# Designing a minibinder for a MarR-type protein

How can a small protein cover greasy helices while accommodating the charges among them? That is the problem posed by this site on an HTH marR-type domain-containing protein from Oscillospiraceae. All structures and binding effects here are computed predictions, not measurements.

Target: MTVWKRGSLLQQEQKKRLLEVLRSLKKNRPVLRTPGLSQNEFFLLYHMREHLHRQGEDSMRIGDLHHCTHTSLPAVSQSLGVLEAKGFVVRSTDPGDRRSVKVSLTKEGDEAIETALEKARNFLNRLENKLGAENMEQLITLMEQLSEALDALWEEDAGERRNEWTAKKERQP

Starting minibinder: MSPSSRTIIAAAIIVSIYIAGPFDDEQLDEIEDALESFLTSDDDDEALEALRRFLEETGFLEPIRRWMRMMINIYRQ

Computed backbone of the complex, before any changes:
């Protein structure tokens, strides 16, 4: 079985190289920084904009943001407070349900997320230049497959807890 | 899980924690140590389970998943 032997040798070489990379990165951590936005703020604005664009709406409920970001309501609310103080989002109360908070992105917020995305794209482009386009594309493709597999696996193991939480979440009259 | 899957999992996590992850130096130390153990373990199934348990018990799994997905989407756009 020549194929299995050859694959095993490549795997060991790849693991050794990855260990060397990991140890090298520990010395000089290349952490992306987006001045003016914390990492949680960047993450939150990104998902707001994507959700609003996908739904064709100008505002969304805070519960939708909690859901699509997998971030607790207190943490989402805290980050929204900071973003509102910066003028990047606006919060309002739903007239039909005072406990349902609506949020929308301001023009300044949209510009802030565009600036952060440009910096993230530039960082990804520099990474691609170092890895080579073929290796980068292979990595991203396998990350997509891993992300989907982890979602499916996590949904099966914790799916009853997560589904029970979502399905049993009662709306108070 | 195939032997190449372990290398790919570690690479994906490495990219995620450094590009835009919210981890401080102490948290990065913990994740880096766990990744080294993951890559050097002799048993693929035990290595995967140990890494999964570490990420779940520390609460690091969800931030890594969130940033991995966001980075994929940014790259594909």
């Amino acid at each position: 079985m020549t194929v299995w032997k050859r694959g095993s040798l490549l795997q060991q070489e790849q693991k050794k190289r990855l260990l060397e990379v990991l140890r090298s990165l520990k010395k000089n951590r290349p952490v992306l920084r987006t001045p003016g936005l914390s990492q949680n703020e960047f993450f939150l604005l990104y998902h707001m904009r994507e959700h609003l664009h996908r739904q064709g709406e100008d505002s969304m409920r805070i519960g939708d943001l909690h859901h699509c970001t997998h971030t607790s309501l207190p943490a989402v609310s805290q980050s929204l407070g900071v973003l509102e103080a910066k003028g990047f989002v606006v919060r309002s109360t739903d007239p039909g349900d005072r406990r349902s908070v609506k949020v929308s992105l301001t023009k300044e917020g949209d510009e802030a997320i565009e600036t952060a995305l440009e910096k993230a794209r530039n960082f990804l482009n520099r990474l691609e230049n170092k890895l080579g386009a073929e290796n980068m594309e292979q990595l991203i493709t396998l990350m997509e497959q891993l992300s989907e597999a982890l979602d499916a696996l996590w949904e099966e193991d914790a799916g009853e807890r997560r589904n029970e939480w979502t399905a049993k979440k009662e709306r108070q009259p | 899980m195939s032997p190449s899957s372990r290398t790919i999992i570690a690479a994906a996590i490495i990219v995620s924690i450094y590009i835009a992850g919210p981890f401080d130096d102490e948290q990065l130390d913990e994740i880096e140590d766990a990744l080294e153990s993951f890559l050097t373990s002799d048993d693929d199934d035990e290595a995967l389970e140990a890494l999964r348990r570490f990420l779940e018990e520390t609460g690091f799994l969800e931030p890594i998943r969130r940033w991995m997905r966001m980075m994929i989407n940014i790259y594909r756009q």

Each trial modifies the parent, the best design so far. Substituted residues belong to the binder, and the partners they touch belong to the target.

## Trial 1: Thr7His, Gly21Leu, Arg66Thr, Asn73Ile

Q: Thr7 touches Leu18, Gly21 grazes Gln39, and Asn73 grazes Tyr46. Arg66 meets Phe43 and hydrogen-bonds to Thr71. How would you characterise these substitutions?

A: Very unfavourable: predicted binding suffers greatly. His7, Leu21 and Thr66 form new hydrogen bonds, but the binder shifts, and its Asp29 and Glu32 trade Arg29 for other partners. That rearrangement may outweigh the gains.

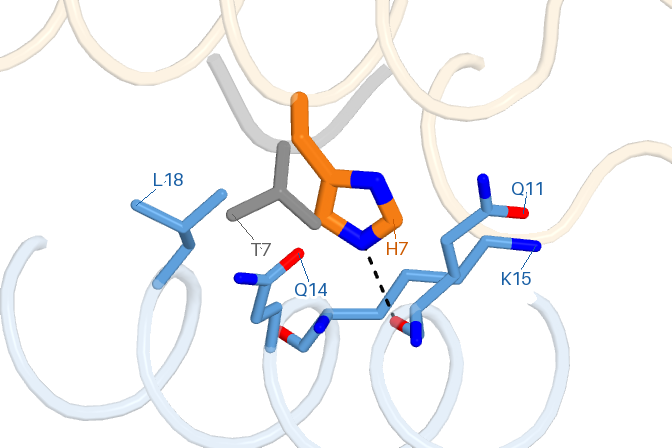
Thr7His near target Gln11, Gln14, Lys15 and Leu18, with the old side chain gray, the new orange and target residues blue. Here and below, any dashes link polar atoms that lie close in one sampled model; some don't hold up in repeat predictions, and the text doesn't count them.

## Trial 2: Asp29Trp, Trp67Asn, Ile72Gly, Tyr75Glu

Q: Asp29 pairs with Arg29, Trp67 covers Gln39, Phe42 and Phe43, and Ile72 meets Met143 and Glu144. Tyr75 lies among hydrophobic residues, hydrogen-bonding to Glu128. How would you describe the impact?

A: Strongly negative, the prediction says. The pose moves, Trp29 forfeits the salt bridge, and Asn67 and Gly72 keep little contact. Glu75 faces Glu128, probably adding repulsion to the lost packing.

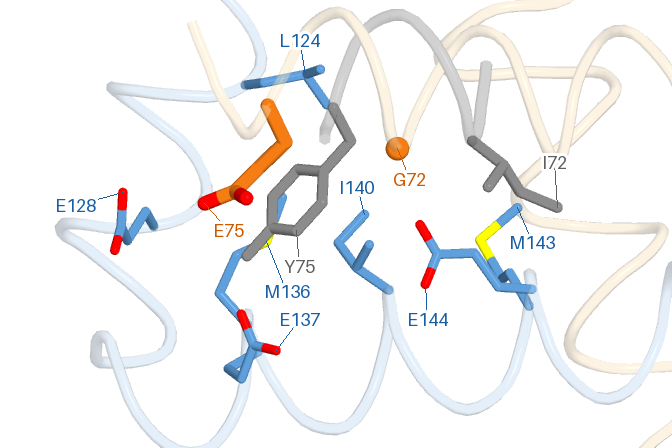
Tyr75Glu and Ile72Gly near target Glu128, Ile140 and Met143.

## Trial 3: Leu28Arg

Q: Leu28 rests against Arg29. Does arginine here hurt binding?

A: Yes, predicted binding weakens. Arg28 hydrogen-bonds to Gln39 but brings positive charge beside Arg29, and repulsion likely costs more than the bond returns.

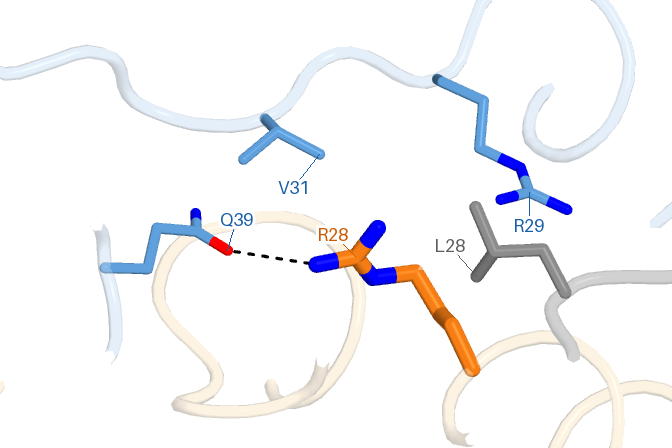
Leu28Arg near target Arg29 and Gln39.

## Trial 4: Thr7Leu

Q: Thr7 contacts Leu18. Is leucine likely to make the binder stickier?

A: Yes, likely stickier, and this becomes the parent. Leu7 lies against Gln14 and Lys15, whose side-chain carbons plausibly offer it a nonpolar surface despite their polar tips.

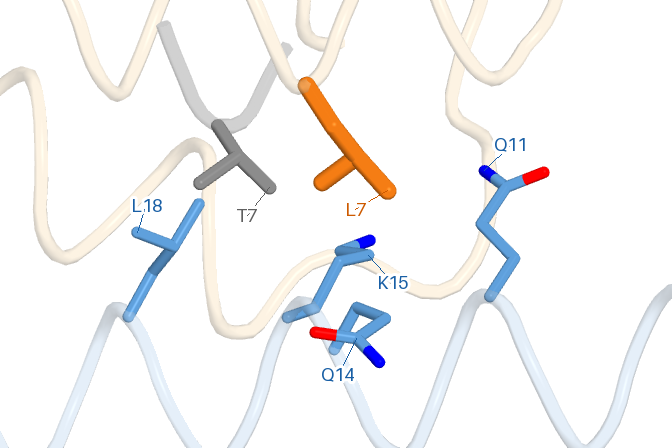
Thr7Leu near target Gln14, Lys15 and Leu18.

## Trial 5: Ala11Leu, Ile14Arg, Tyr18Asn, Arg66Lys

Q: Ala11 touches Leu18, Ile14 touches Leu22, Tyr18 spreads from Leu22 to Val31, and Arg66 meets Phe43 and His70. What effect do you expect?

A: An unfavourable one: modelled binding suffers. The pose shifts, Asn18 gives up the ring's broad coverage, and Arg14 approaches the like-charged Arg29. Either could contribute.

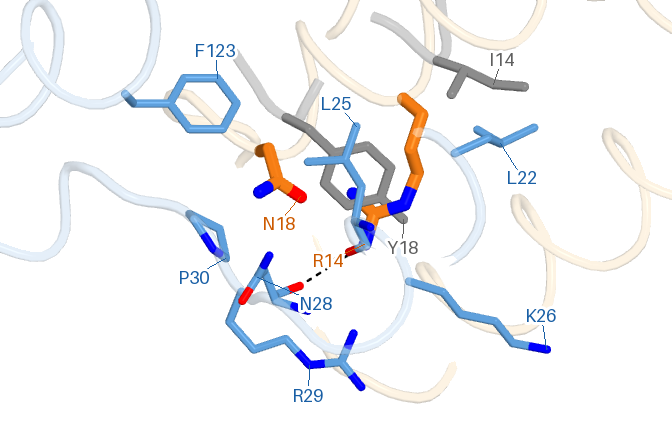
Tyr18Asn and Ile14Arg near target Leu22, Leu25 and Arg29.

## Trial 6: Ile19Val, Glu62Asp, Pro63Lys

Q: Ile19 brushes Phe123, Leu127 and Leu139, Glu62 brushes His70, and Pro63 has no lasting partner. How would you describe the impact on binding?

A: Positive, most likely, so all three carry forward. Val19 settles against Leu127, Lys63 grazes Asn40, and Asp62 has no stable contact. Valine may fit better, but these small differences leave the gain largely unexplained.

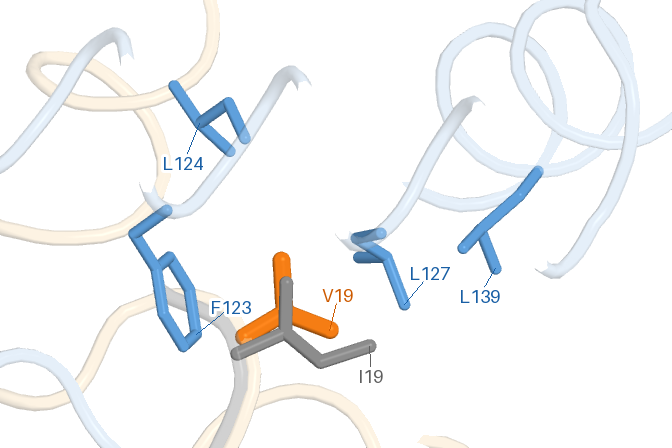
Ile19Val near target Phe123, Leu127 and Leu139.

## Trial 7: Ser5Leu, Ile8Leu, Ile17Leu

Q: In this parent, Ser5 and Ile8 lack lasting partners, and Ile17 skims Val31. Do the leucines hurt binding?

A: Yes, in the model they do. Leu8 reaches Leu142, while the other positions gain nothing. The contacts do not explain the decline.

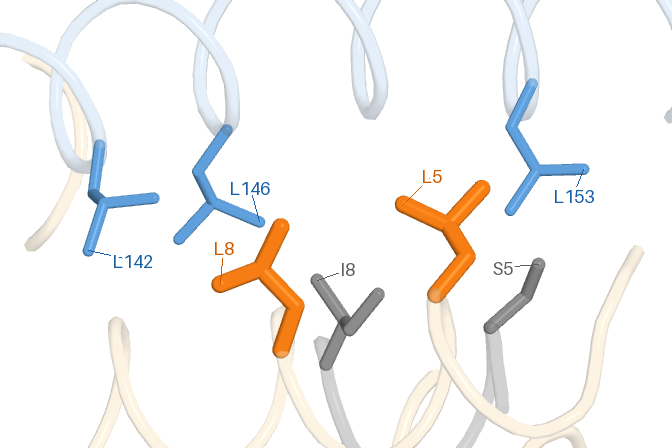
Ile8Leu and Ser5Leu near target Leu142, Leu146 and Leu153.

## Trial 8: Ile14Gly, Leu61Lys, Arg66Tyr

Q: Ile14 touches Leu22, Leu61 has no consistent partner, and Arg66 meets Phe43. Is this variant likely to be stickier?

A: No, likely far less sticky. Lys61 reaches Trp154 and Tyr66 hydrogen-bonds to His70, but Gly14 almost loses Leu22. Glycine may both leave a gap and loosen the helix.

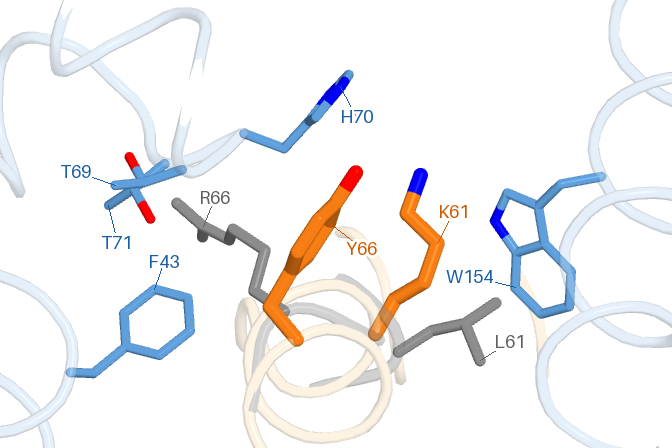
Arg66Tyr and Leu61Lys near target Phe43, His70 and Trp154.

## Trial 9: Leu7Val, Ala11Leu, Asp25Asn, Met68Phe

Q: Leu7 meets Gln14 and Lys15, Ala11 meets Leu18, Asp25 pairs with Arg29 and Arg33, and Met68 touches Met143 and Ser147. How would you characterise the effect?

A: Unfavourable: computed binding drops. Asn25 keeps only a hydrogen bond to Arg29, Val7 exchanges Lys15 for Leu18, Phe68 loses Ser147, and Leu11 finds no new partner. Lost charge pairing is one plausible cause.

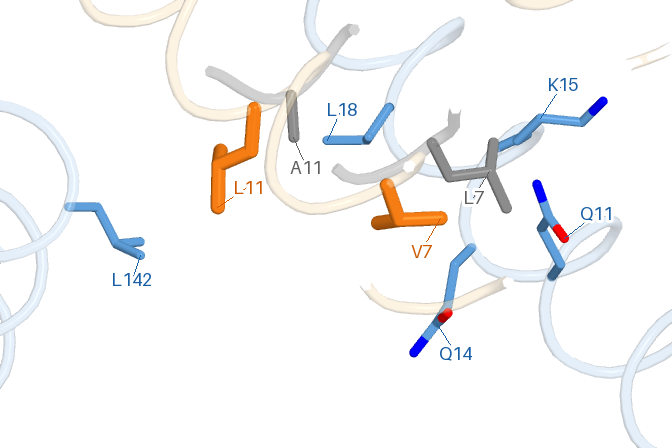
Leu7Val and Ala11Leu near target Gln14, Lys15 and Leu18.

## Trial 10: Ser5Leu, Ile8Leu, Arg66Lys, Trp67His

Q: Ser5 and Ile8 lack steady partners, Arg66 meets Phe43, and Trp67 covers Gln39, Phe42 and Phe43. What impact would you expect?

A: A positive one, by prediction, giving a new parent. Leu5 reaches Leu153 and His67 retains Phe43. Lys66 touches Phe43, His47 and His70 and hydrogen-bonds to the Cys68 backbone. The smaller His67 may make room for this, but no substitution earns sole credit: the other three all appeared in losing combinations.

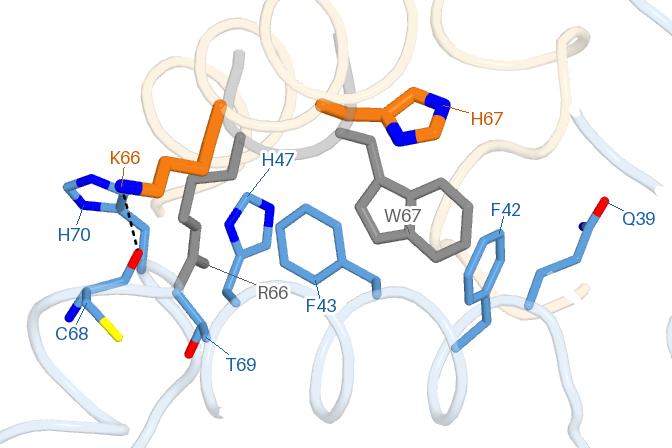
Arg66Lys and Trp67His near target Phe43, His47, Cys68 and His70.

## Trial 11: Leu7Thr, Asp25Leu, Leu61Arg

Q: Leu7 lies against Gln14 and Lys15, Asp25 pairs with Arg29, and Leu61 now touches Trp154. Do these substitutions hurt?

A: Yes, they hurt predicted binding. Arg61 keeps Trp154, but Thr7 only grazes Leu18 and Leu25 cannot form the salt bridge. Both losses probably matter, the former agreeing with trial 4.

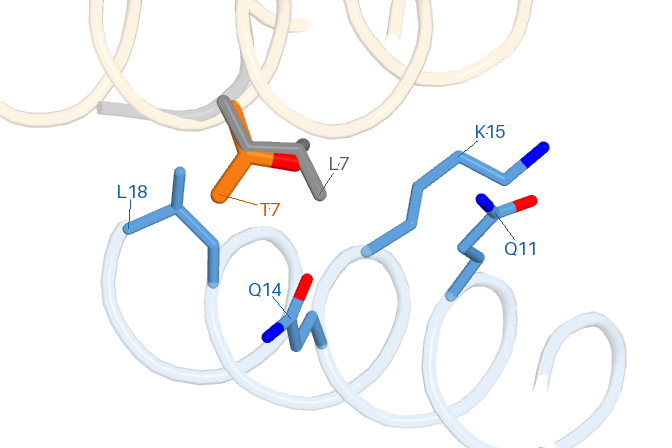
Leu7Thr near target Gln14, Lys15 and Leu18.

## Trial 12: Ala11Arg, Asp44Asn, Ile74Leu

Q: Ala11 touches Leu18, Asp44 pairs with Lys15, and Ile74 nestles among Phe42, Leu117, Ala120, Arg121 and Leu124. Should the binder become stickier?

A: No, it is expected to be much less sticky. Leu74 retains only Leu117, suggesting that shape matters here. Asn44 also loses its salt bridge, and Arg11 puts charge against greasy Leu18.

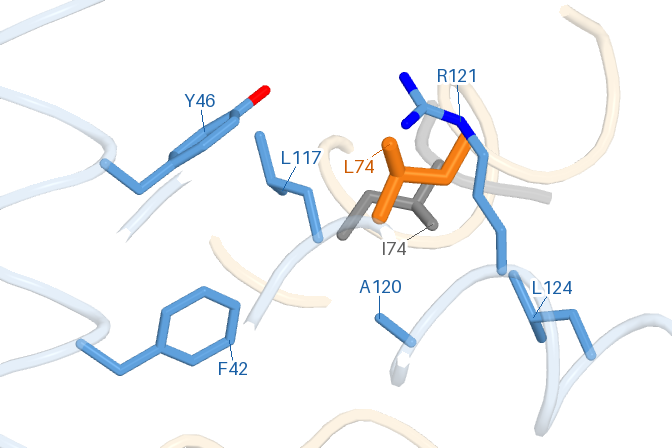
Ile74Leu near target Phe42, Leu117, Ala120 and Leu124.

## Trial 13: Glu32Asn, Glu49Ile, Asp62Glu

Q: Glu32 touches Lys26 and pairs with Arg29, Glu49 pairs with Arg161, and Asp62 meets His70. How would you characterise this change?

A: Unfavourable: predicted binding suffers. Glu62 keeps His70, but neutral Asn32 and Ile49 give up their salt bridges, the likeliest explanation.

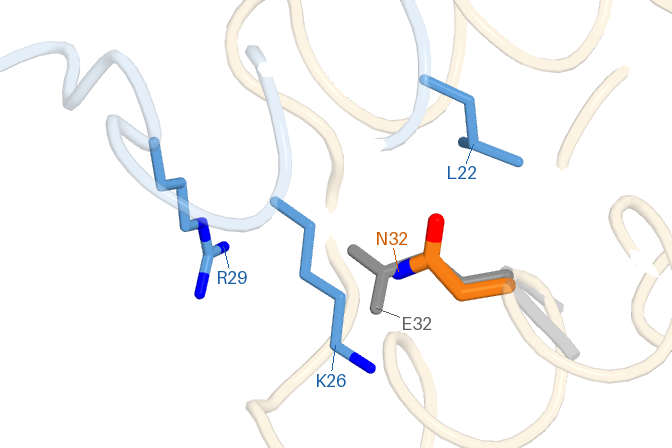
Glu32Asn near target Lys26 and Arg29.

## Trial 14: Ser4Ala, Ala20Val, Asp24Gln, Glu36Ile

Q: Ser4 skims Gln11, Asp24 skims Asn40, and Ala20 touches Leu32. Glu36 meets Leu19 and pairs with Arg23 and Lys26. How would you describe the impact?

A: Sharply negative, most likely. Ile36 keeps Leu19 without the charge pairing, and Val20 leaves Leu32. Hydrophobic contact alone may be insufficient at position 36.

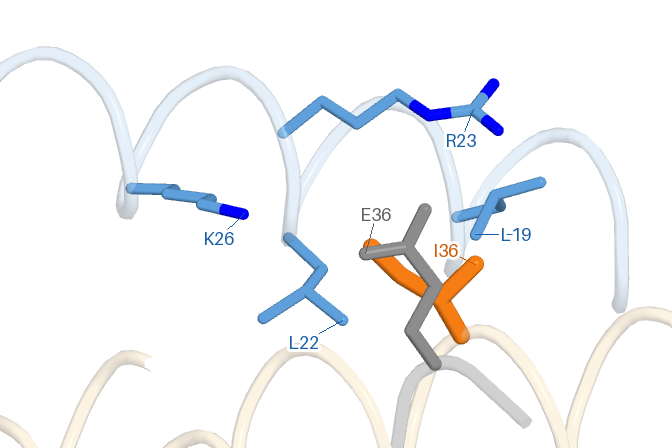
Glu36Ile near target Leu19, Arg23 and Lys26.

## Trial 15: Leu39Gln

Q: Leu39 sits against Leu18 and Leu19. Does glutamine hurt binding?

A: Yes, the predicted loss is large. Gln39 touches Lys15 and Leu19 but abandons Leu18, as does binder Ala11. A polar amide probably suits this greasy patch poorly.

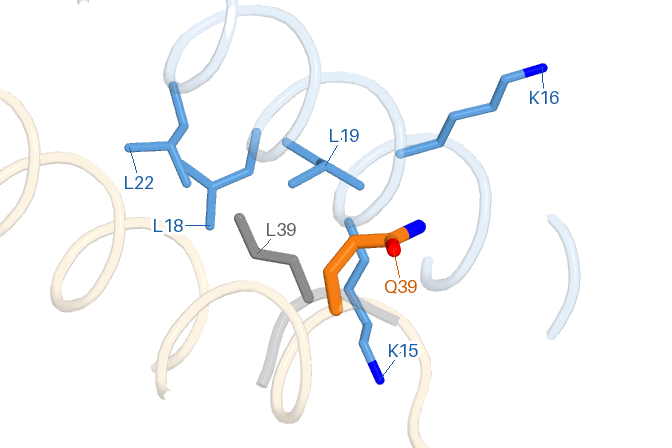
Leu39Gln near target Lys15, Leu18 and Leu19.

## Trial 16: Glu32Ile, Glu49Ala, Arg52Tyr, Lys66Arg

Q: Glu32 pairs with Arg29 and Glu49 with Arg161. Arg52 touches Trp154 near Arg161, and Lys66 meets Phe43, His47, His70 and Cys68. Is a stickier binder likely?

A: No, likely a far less sticky one. Arg66 keeps the Cys68 hydrogen bond but leaves both histidines, and Tyr52 loses Trp154. The glutamates' salt bridges vanish again, which may contribute.

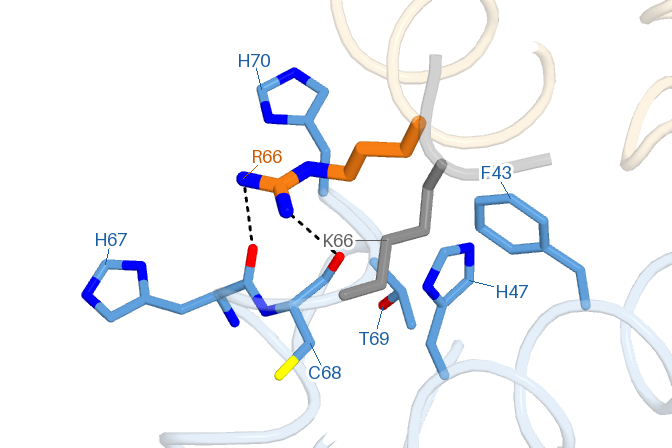
Lys66Arg near target Phe43, His47, Cys68 and His70.

## Trial 17: Ala10Val, Pro22Ser, Phe38His, Arg52Phe

Q: Ala10 grazes Leu18, Phe38 grazes Lys15, Pro22 rests against Phe43, and Arg52 touches Trp154. How would you characterise the effect?

A: Very unfavourable: modelled binding falls steeply. Val10 engages Leu18 and Phe52 finds Leu150, but Ser22 loses Phe43, and binder Ala20 and Gly21 also lose contacts. Proline may have been holding this loop in shape.

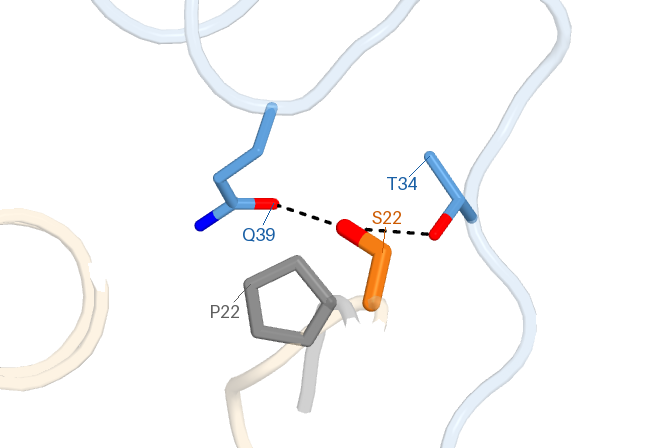
Pro22Ser near target Thr34 and Gln39, with the old binder laid onto the new pose.

## Trial 18: Ala10Lys, Val19Glu, Phe23Ala, Leu51Ile

Q: Ala10 skims Leu18, Val19 touches Phe123, Phe23 skims Asn40, and Leu51 has no lasting partner. What impact do you expect?

A: A strongly negative one, by prediction. The variant cannot be placed reliably, so its contacts are unknown. Charge beside hydrophobic Phe123 or Leu18 is a possible cause.

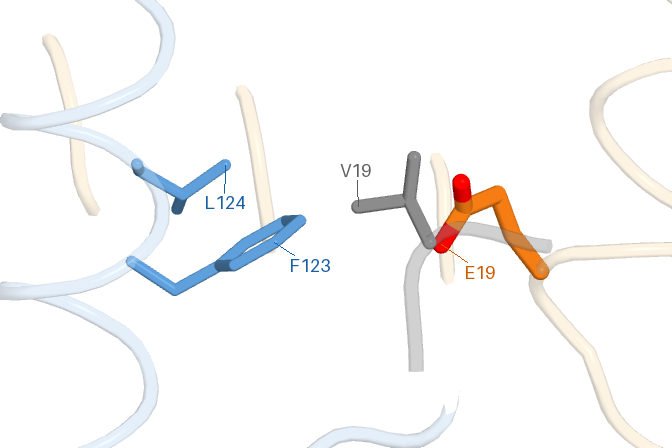
Val19Glu near target Phe123 and Leu124, with the variant laid onto the parent's pose.

## The resulting design

The best design comes from trial 10 and carries Ser5Leu, Thr7Leu, Ile8Leu, Ile19Val, Glu62Asp, Pro63Lys, Arg66Lys and Trp67His. It is predicted to bind far better than the start, with a confidently modelled interface.

Final sequence: MSPSLRLLIAAAIIVSIYVAGPFDDEQLDEIEDALESFLTSDDDDEALEALRRFLEETGFLDKIRKHMRMMINIYRQ

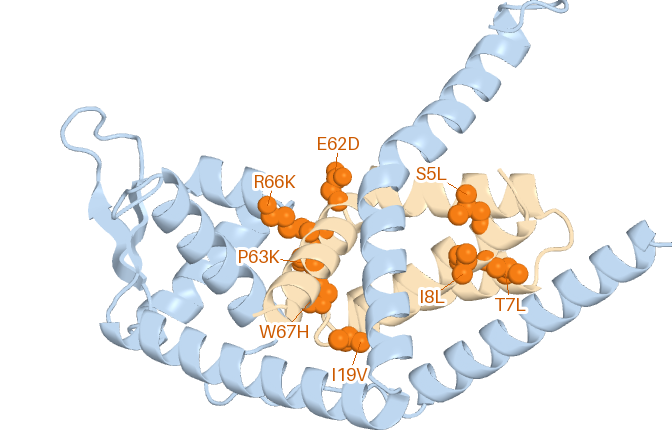
The final complex, with the target pale blue, the binder pale orange and side chains that differ from the start as orange spheres.

## What this target wants

The predictions favour hydrophobic side chains along the target's helices. Single substitutions give the clearest evidence: leucine at binder position 39 against Leu18 and Leu19, at 7 against Gln14 and Lys15, and at 28 beside Arg29.

Combined substitutions suggest, less certainly, keeping binder Ile14 against Leu22, Tyr18 across Leu25 and Pro30, Val19 by Phe123, and Pro22 and Lys66 by Phe43. Binder Ile72, Ile74 and Tyr75 cover the hydrophobic surface around Leu124, Ile140 and Met143.

The target's positive charges appear to want acids: binder Asp25, Asp29 and Glu32 for Arg29, Glu36 for Arg23 and Lys26, Asp44 for Lys15, and Glu49 for Arg161. The predictions discourage neutralising these acids, placing positive charge beside target Arg29 or negative charge beside target Glu128, and replacing well-packed hydrophobic residues with polar ones or glycine.